# Editing a minibinder against ribosomal RNA small subunit methyltransferase I

The starting design is a 70-residue minibinder that lays its helix and the edges of its sheet against ribosomal RNA small subunit methyltransferase I from Bacteroidota. All structures here are models, and every effect on binding is predicted by scoring their interfaces, not measured.

Target sequence: MNFYELNGHTPKENISGYLQALSDENDMGIISEAGCPAVADPGADVVAIAQEKGYKVVPLVGPSSILLSIMGSGFNGQSFAFLGYLPIDAAERLKAIKKMETRIYNEHQTQIFIETPYRNTKLAEELVQNCQASTKLCIAVDITTPTELIQTRTIKAWKSNIPQLDKRPCIFLLYK

Starting binder: RYNFLRSEVLALARLAFDFAAAQKSPEDIEAIFELTKGGDTLEIKFFWKRGKKYLDVYINGRRIRRIILN

Structure prediction before any mutation:
């Protein structure tokens, strides 16, 4: 096992080189980068990955948006997992939703994930349909903008009241 | 070989690193940044230990790397 130490004075290029070396390790099994743009500057709390042939584009989500969504949700901020996008395949996505509820109830861990803006309403509907009625869902919309909205309700309460989420960036959080 | 793209791994690692760098004071916090693709799972776990920040990297449950931030 390799150990690395970073300090407050570590040059940015050294950090970037470490991150690339991590991705180049034999154990990671990297698919060819042809047609895959390089990671954008992370100083804007933004990572965008455009992939050929069905890979997801990572939306504009950074550490501050994640922290603000947790704080606004009222959920456990001491243990959480950010999962990025859920699987595109419906059967695999259902398995992921069930796994998230297991982690919520057994490990007391907030589950955080995102979707493309044009599928946000559909994902909210799927969560309402497939999660336990007592599970809480927080939908955090347009964080850091004048139209910011962060609402936490039980799945039961969301069933009759899912807002229009299309074309708006959302962060979804689940907890008990 | 795992099913991850290099760009996906770099994006996840950068997000986890930026999150860790933003943490200014020790607290009992555990944050996981996860990528699942084709049955493979990459996890980067942030936590404090003895006043230092750690990022542990797991592939399919096996820790492959530990990074200690000052």
């Amino acid at each position: 096992m390799n150990f690395y130490e970073l300090n407050g004075h570590t040059p940015k290029e050294n950090i970037s080189g470490y991150l690339q070396a991590l991705s180049d390790e034999n154990d990671m099994g990297i698919i060819s980068e042809a047609g895959c743009p390089a990671v954008a500057d992370p100083g804007a709390d933004v990572v965008a990955i455009a992939q050929e042939k069905g890979y997801k584009v990572v939306p504009l989500v950074g550490p501050s948006s994640i922290l603000l969504s947790i704080m606004g949700s009222g959920f456990n901020g001491q243990s959480f997992a950010f999962l990025g996008y859920l699987p595109i395949d419906a059967a695999e996505r259902l398995k992921a939703i069930k796994k998230m509820e297991t982690r919520i109830y057994n490990e007391h861990q907030t589950q955080i994930f995102i979707e493309t803006p044009y599928r946000n309403t559909k994902l909210a509907e799927e969560l309402v349909q497939n999660c336990q009625a007592s599970t809480k869902l927080c939908i955090a919309v347009d964080i850091t903008t004048p139209t910011e909205l962060i609402q936490t309700r039980t799945i039961k309460a969301w069933k009759s009241n899912i807002p229009q989420l299309d074309k708006r960036p959302c962060i979804f959080l689940l907890y008990k | 070989r795992y099913n991850f793209l290099r760009s996906e791994v770099l994006a996840l690692a950068r997000l986890a690193f930026d999150f860790a760098a933003a943490q200014k004071s020790p607290e009992d916090i555990e944050a996981i940044f996860e990528l699942t693709k084709g049955g493979d799972t990459l996890e980067i776990k942030f936590f404090w230990k003895r006043g230092k920040k750690y990022l542990d990297v797991y592939i399919n449950g096996r820790r492959i790397r530990r990074i200690i931030l000052n």

The binder's first strand, from Glu30 to Glu34, pairs with the target backbone at Gln78, Phe80 and Phe82, and Glu34 forms a salt bridge with target Arg103. Alongside, binder Leu15 and Phe19 reach from the helix into a hydrophobic patch formed by target Pro63, Ile66, Leu67, Phe80 and Phe82. The binder's fourth strand pairs with the target's N-terminal segment at Asn2, Tyr4 and Leu6.

Every edit is to the binder, and each variant is compared with the parent sequence, the best design up to that point.

## p.Ile32Val and p.Ile68Asp

Combining p.Ile32Val with p.Ile68Asp gives higher predicted affinity, and both edits are carried forward. Val32, a natural strand residue, preserves the backbone hydrogen bonds to target Phe80 and Phe82 and the contact with Ala81. Asp68 gives up the pairing with target Tyr4 and Leu6, and binder Arg6 loses its salt bridge to target Asp24 as the pose shifts. These losses do not explain the gain.

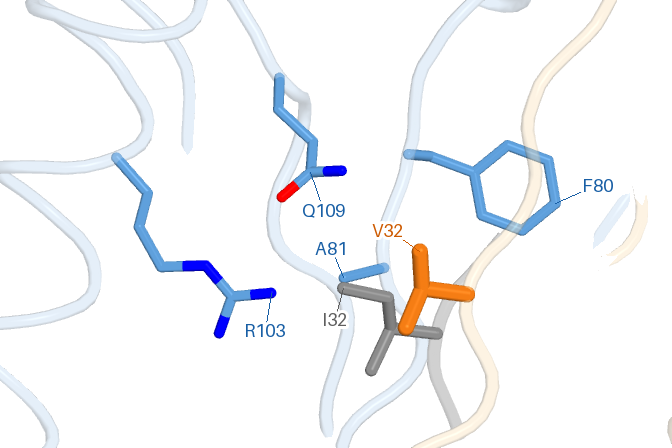
The p.Ile32Val edit near target Phe80, Ala81, Arg103 and Gln109, with the old side chain gray, the new one orange and target residues blue. Only one of the repeated predictions is pictured each time, with dashes for its possible hydrogen bonds; the text counts only contacts that most of the models share.

## p.Leu5Glu

Predicted affinity is higher with p.Leu5Glu, which joins the parent sequence. In this loop, Leu5 only grazes target Met28, and Glu5 only grazes target Ile30 in a shifted pose. A charged side chain may suit a position with so little burial, but no new interaction accounts for the result.

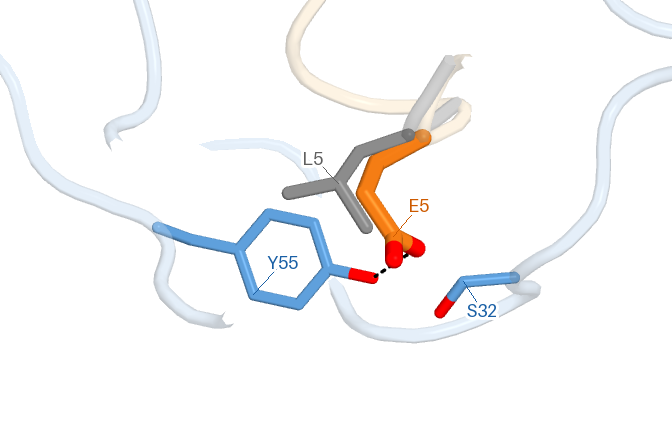
The p.Leu5Glu edit near target Ser32 and Tyr55, with the old binder superposed on the new pose.

## p.Ile29Met, p.Glu30Asp and p.Leu69Tyr

The variant carrying p.Ile29Met, p.Glu30Asp and p.Leu69Tyr has much lower predicted affinity and is dropped. Met29 still lies against target Gln78, while Asp30 keeps the strand pairing and adds a hydrogen bond to target Ser79. Tyr69 loses leucine's contact with target Leu6, and binder Leu10 leaves target Leu19. Lost hydrophobic packing may contribute, though no edit can be singled out.

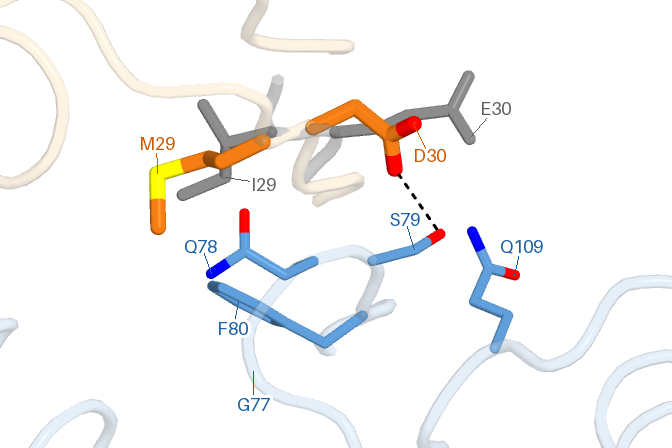
The p.Ile29Met and p.Glu30Asp edits beside target Gln78, Ser79 and Phe80.

## p.Arg6Met

With p.Arg6Met, predicted affinity is essentially unchanged, so the parent sequence stays. Arg6, on the helix, hydrogen-bonds to target Ser23, whereas Met6 settles against target Ile31 and Tyr55. The pose moves, and the new nonpolar contacts may roughly offset the lost polar one.

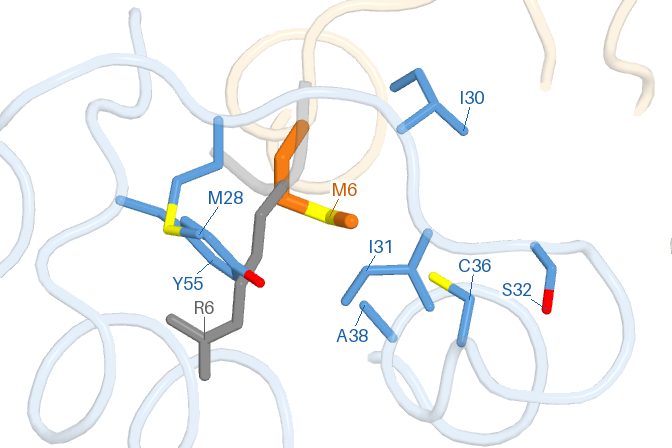
The p.Arg6Met edit among target Met28, Ile30, Ile31 and Tyr55.

## p.Arg1Ile, p.Phe17Tyr and p.Lys53Asn

Together, p.Arg1Ile, p.Phe17Tyr and p.Lys53Asn leave predicted affinity far lower, and the variant, which cannot be placed reliably, is discarded. Of the original residues, only Phe17 makes steady contact, with target Ile15, Tyr18 and Leu19. A hydroxyl could be costly in that nonpolar setting, but the other edits may matter too.

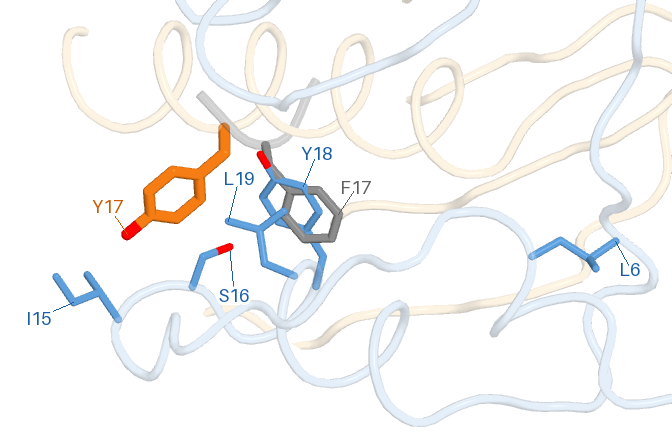
The p.Phe17Tyr edit near target Ile15, Tyr18 and Leu19.

## p.Phe19Val

On its own, p.Phe19Val gives lower predicted affinity and is not kept. Phe19 spans target Pro63, Leu67 and Phe80, while the shorter valine reaches only the proline and leucine. Binder Leu15 also slips off target Gly62. The likely cost is an underfilled hydrophobic patch.

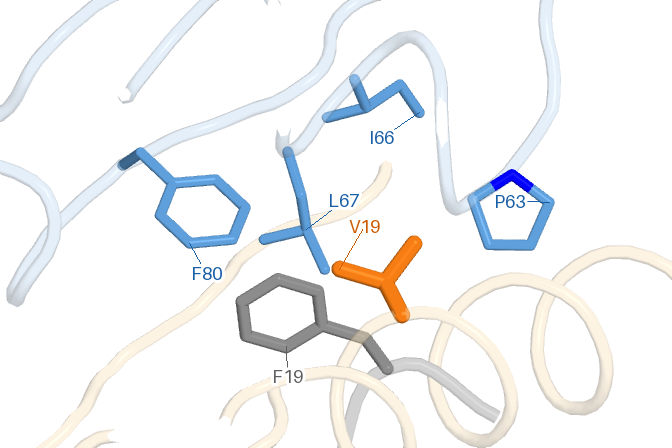
The p.Phe19Val edit facing target Pro63, Ile66, Leu67 and Phe80.

## p.Glu8Val and p.Asp28Tyr

Predicted affinity is much lower for p.Glu8Val with p.Asp28Tyr, and neither is retained. No dependable pose emerges, although Glu8 has no steady partner and Asp28 merely brushes target Gln78. The contacts offer no explanation; valine's poor helix propensity is one possibility.

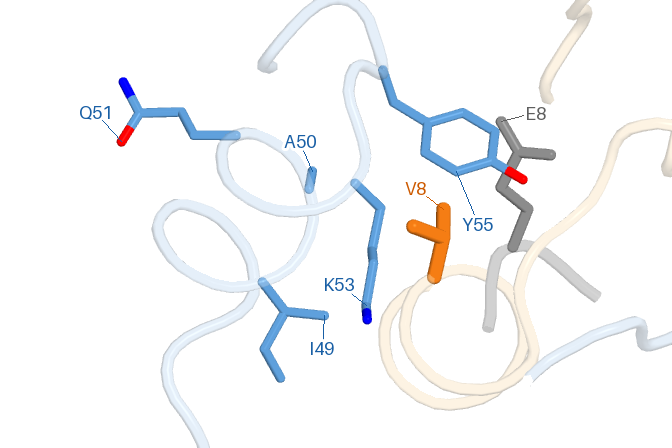
The p.Glu8Val edit near target Ile49, Ala50, Lys53 and Tyr55.

## p.Leu69Asn

The p.Leu69Asn edit leaves predicted affinity about level and is not adopted. At the end of the fourth strand, Leu69 rests on target Leu6, and Asn69 lies against target Phe3 and Tyr4 instead. This position apparently does not require a hydrophobic side chain.

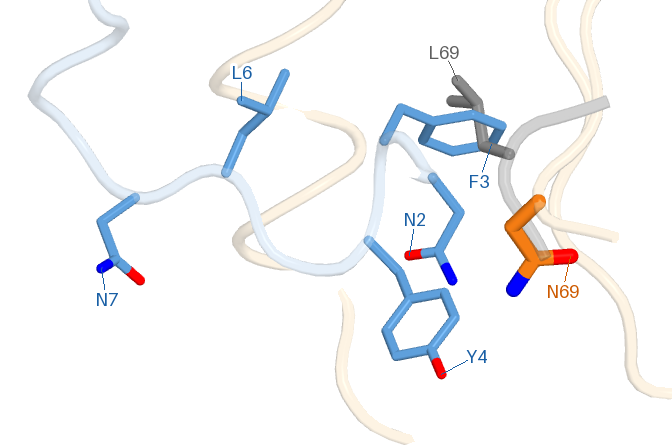
The p.Leu69Asn edit beside target Phe3, Tyr4 and Leu6.

## p.Phe19Met, p.Ala31Met and p.Leu69Met

Introducing p.Phe19Met, p.Ala31Met and p.Leu69Met results in lower predicted affinity, and the parent sequence stands. Met19 keeps phenylalanine's partners and adds target Ile66, Met31 stays on target Phe80, and Met69 moves from target Leu6 to Tyr18. Binder Glu43 loses a salt bridge to target Arg103. The patch remains covered, so the cause is unclear, though ordering flexible methionines may carry a cost.

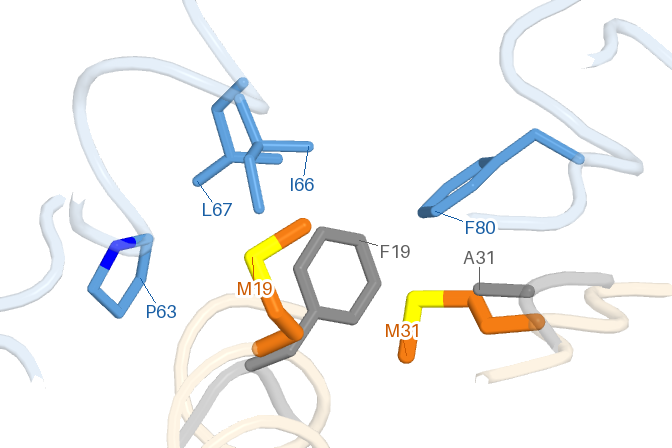
The p.Phe19Met and p.Ala31Met edits against target Pro63, Ile66, Leu67 and Phe80.

## p.Phe19Val and p.Asp68Ile

When p.Phe19Val is paired with p.Asp68Ile, predicted affinity is far lower, and the pair is rejected. Val19 now touches only target Pro63, losing Leu67 and Phe80. Ile68 restores the backbone pairing with target Tyr4 and Leu6, yet the drop exceeds that with valine alone. Re-engaging the target's N-terminus may pull the binder into a less favorable pose here.

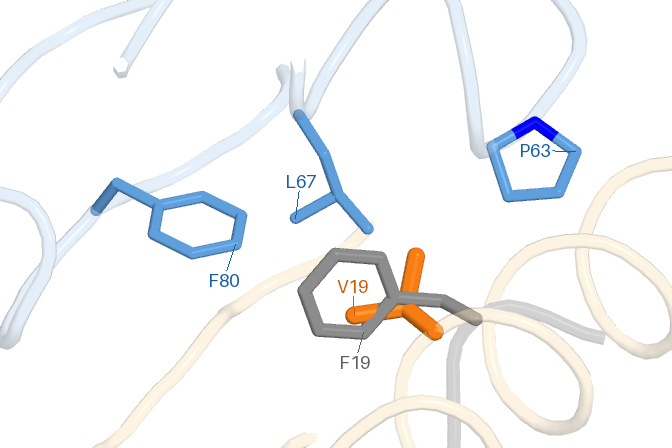
The p.Phe19Val edit near target Pro63, Leu67 and Phe80.

## p.Leu12Phe, p.Phe19Val and p.Ala22Leu

The combination of p.Leu12Phe, p.Phe19Val and p.Ala22Leu has higher predicted affinity and becomes the parent sequence. Val19 again lets go of target Phe80, but previously idle helix positions on either side now engage. Phe12 reaches target Leu60, Phe82, Leu83 and Gly84, and Leu22 covers target Pro63, Ser64 and Leu67.

Since valine alone is unfavorable, the gain probably comes from one or both larger side chains extending the hydrophobic face. Whether the smaller residue at 19 helps make room for them is untested.

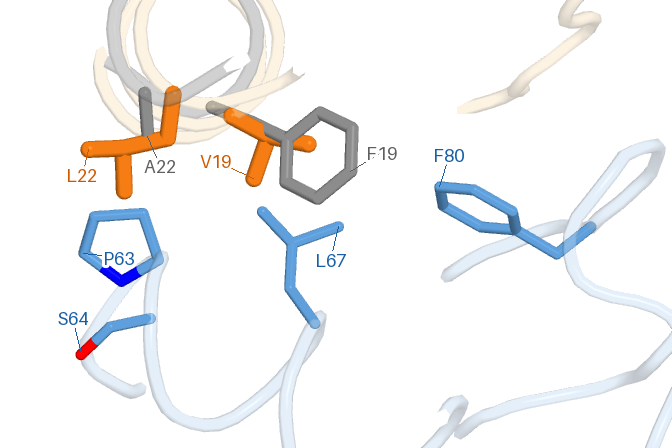
The p.Phe19Val and p.Ala22Leu edits against target Pro63, Ser64, Leu67 and Phe80.

## p.Arg6Met and p.Asp68Ile

Adding p.Arg6Met and p.Asp68Ile makes predicted affinity much lower, with no trustworthy pose, and the variant is set aside. In the parent sequence, Arg6 lies on target Tyr55 and Asp68 has no stable contact. Methionine at 6 is neutral in the earlier background, so the loss may depend on the combination or the remodeled helix.

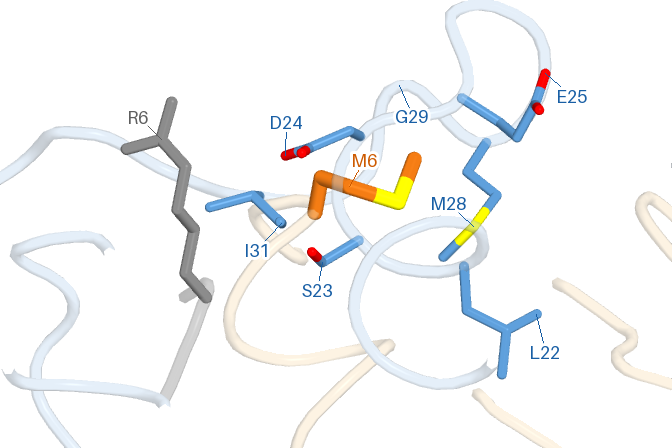
The p.Arg6Met edit near target Ser23, Asp24, Met28 and Ile31, with the variant superposed on the earlier pose.

## p.Gln23Ile and p.Asp68Ile

With p.Gln23Ile and p.Asp68Ile, predicted affinity is higher, and both are kept. Ile23 loses glutamine's marginal contact with target Leu67, and Ile68 only skims target Gly35 and Pro37, without the N-terminal pairing. As the pose shifts, binder Arg6 gains a salt bridge to target Asp27, while binder Glu27 and Asp28 release target Gln78. Any benefit looks indirect, and the effect of Ile68 appears to depend on context.

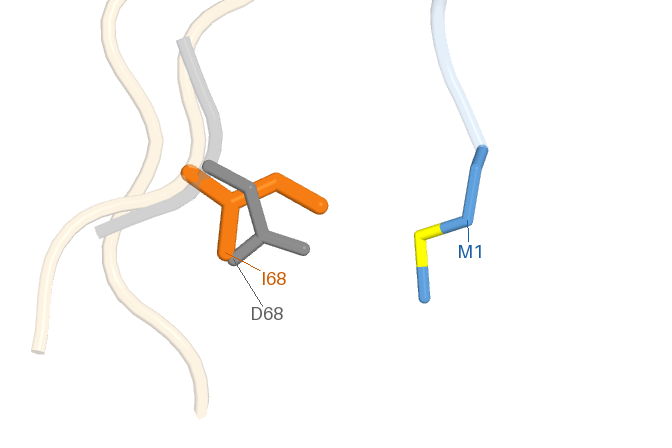
The p.Asp68Ile edit with target Met1, the old binder superposed on the new pose.

## p.Ser7Val, p.Val9Met and p.Leu22Ile

Lower predicted affinity follows from p.Ser7Val, p.Val9Met and p.Leu22Ile, so the parent sequence is unchanged. Val7 and Met9 replace glancing contacts with packing on target Tyr55 and Asn26, respectively, and Ile22 retains target Pro63 and Leu67. However, binder Leu10 loses target Ile30 and Tyr55. That loss, or the added beta-branching in the helix, could outweigh the gains.

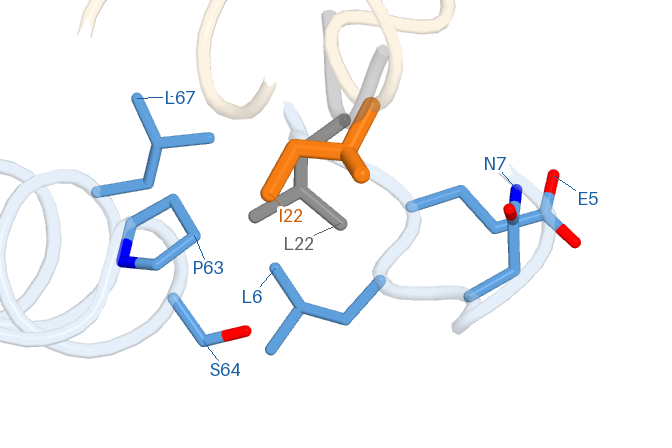
The p.Leu22Ile edit near target Pro63, Ser64 and Leu67, with the old binder superposed on the new pose.

## p.Ala11Leu, p.Phe33Tyr and p.Tyr54Asn

For p.Ala11Leu, p.Phe33Tyr and p.Tyr54Asn together, predicted affinity is far lower and the pose is unresolved; none is kept. Ala11 sits against target Leu60, where leucine may be too bulky, and Phe33 against target Phe82, where a hydroxyl may be unwelcome. Tyr54 has no steady target contact but could support the binder's fold. These possibilities cannot be separated.

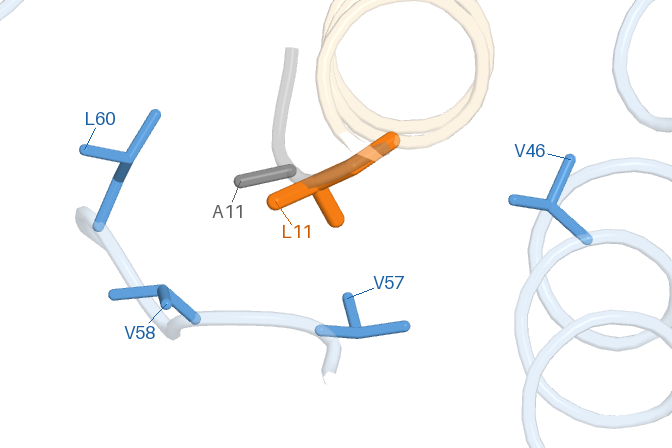
The p.Ala11Leu edit near target Val46, Val57, Val58 and Leu60, with the variant superposed on the earlier pose.

## p.Glu8Asp and p.Glu43Arg

The variant with p.Glu8Asp and p.Glu43Arg shows higher predicted affinity and takes over as the parent sequence. Neither glutamate has a steady contact, nor does Asp8, and Arg43 actually brings a like charge close to target Arg103. The shifted pose offers a more plausible explanation: binder Tyr2 and Phe4 now lie on target Pro42, and binder Arg6 trades its salt bridge with target Asp27 for one with Asp45.

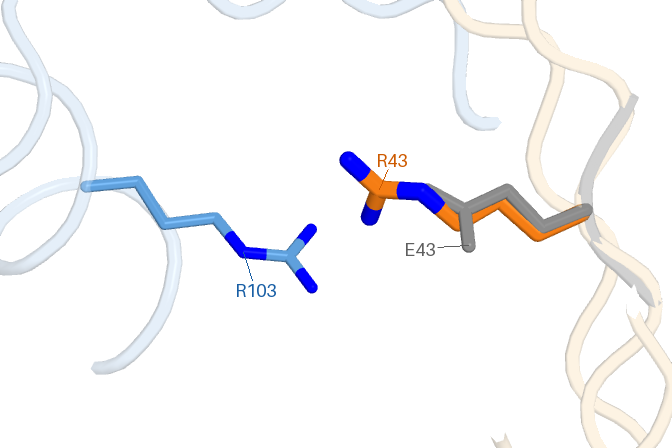
The p.Glu43Arg edit beside target Arg103, with the old binder superposed on the new pose.

## p.Leu42Arg and p.Arg65Gln

Predicted affinity is much lower with p.Leu42Arg and p.Arg65Gln, which are discarded. Arg65 forms a salt bridge with target Asp41 and lies along target Gly43 and Val47. Neutral Gln65 cannot supply that charge and, in a different pose, only brushes target Asn2 and Phe3. Arg42 loses leucine's faint contact with target Pro42. The missing salt bridge is a reasonable suspect.

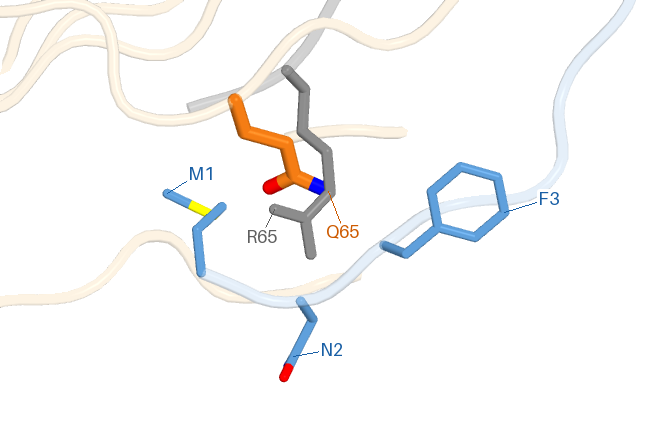
The p.Arg65Gln edit near target Met1, Asn2 and Phe3, with the old binder superposed on the new pose.

## p.Glu30Val and p.Arg65Thr

Combining p.Glu30Val and p.Arg65Thr yields far lower predicted affinity and no credible pose, so the parent sequence remains. Valine could still pair through its backbone, but lacks a side chain able to hydrogen-bond to target Ser79 as Glu30 does. Threonine is too short and uncharged to replace arginine at target Asp41. This again points toward Arg65, without isolating it.

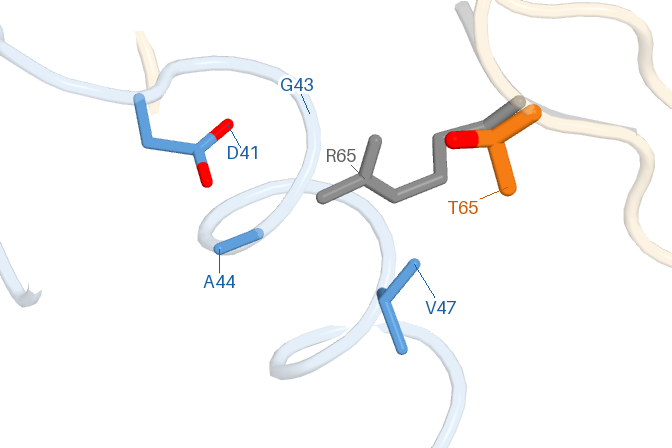
The p.Arg65Thr edit near target Asp41, Gly43, Ala44 and Val47, with the variant superposed on the earlier pose.

## The best design

The best design is the variant that introduces p.Glu8Asp and p.Glu43Arg. It also carries p.Leu5Glu, p.Leu12Phe, p.Phe19Val, p.Ala22Leu, p.Gln23Ile and p.Ile32Val, with position 68 back at isoleucine. Its predicted affinity is far higher than the starting design's, and its interface is modeled with confidence.

Final binder: RYNFERSDVLAFARLAFDVAALIKSPEDIEAVFELTKGGDTLRIKFFWKRGKKYLDVYINGRRIRRIILN

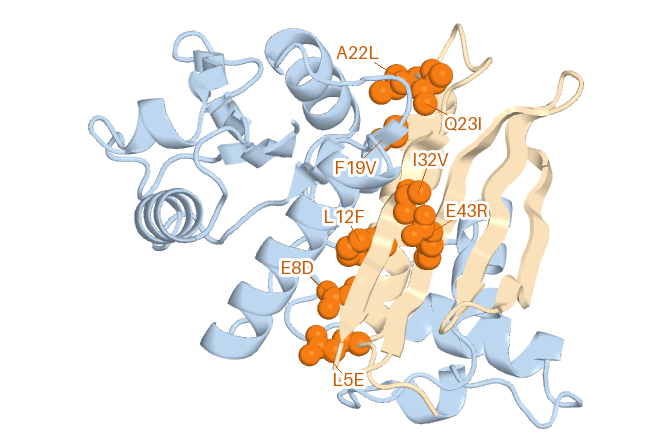
The whole final complex, with the target pale blue, the binder pale orange and side chains that differ from the start as orange spheres.

## What this target wants from a binder

The predictions favor a strand paired with the target backbone at Gln78, Phe80 and Phe82. Along it, binder Glu30 supplies a hydrogen bond to target Ser79, Ala31 and Phe33 meet the target's phenylalanines, and Glu34 provides an acid for target Arg103.

They also favor a long hydrophobic helix face. Binder Phe12, Leu15, Val19 and Leu22 cover target Leu60, Pro63, Ile66, Leu67 and Phe82, with a small Ala11 against target Leu60. Binder Leu10, Ala13 and Phe17 meet the surface around target Val46 and Ile49, and aromatics at binder positions 2 and 4 rest on target Pro42. Long, positive side chains at binder positions 6 and 65 complement target Asp45 and Asp41. Pairing with the target's N-terminus appears dispensable.

The predictions argue against shrinking binder position 19 without adding bulk nearby. More tentatively, because these edits come only in combinations, they discourage removing Arg65, enlarging Ala11, or turning Phe17 or Phe33 into tyrosine.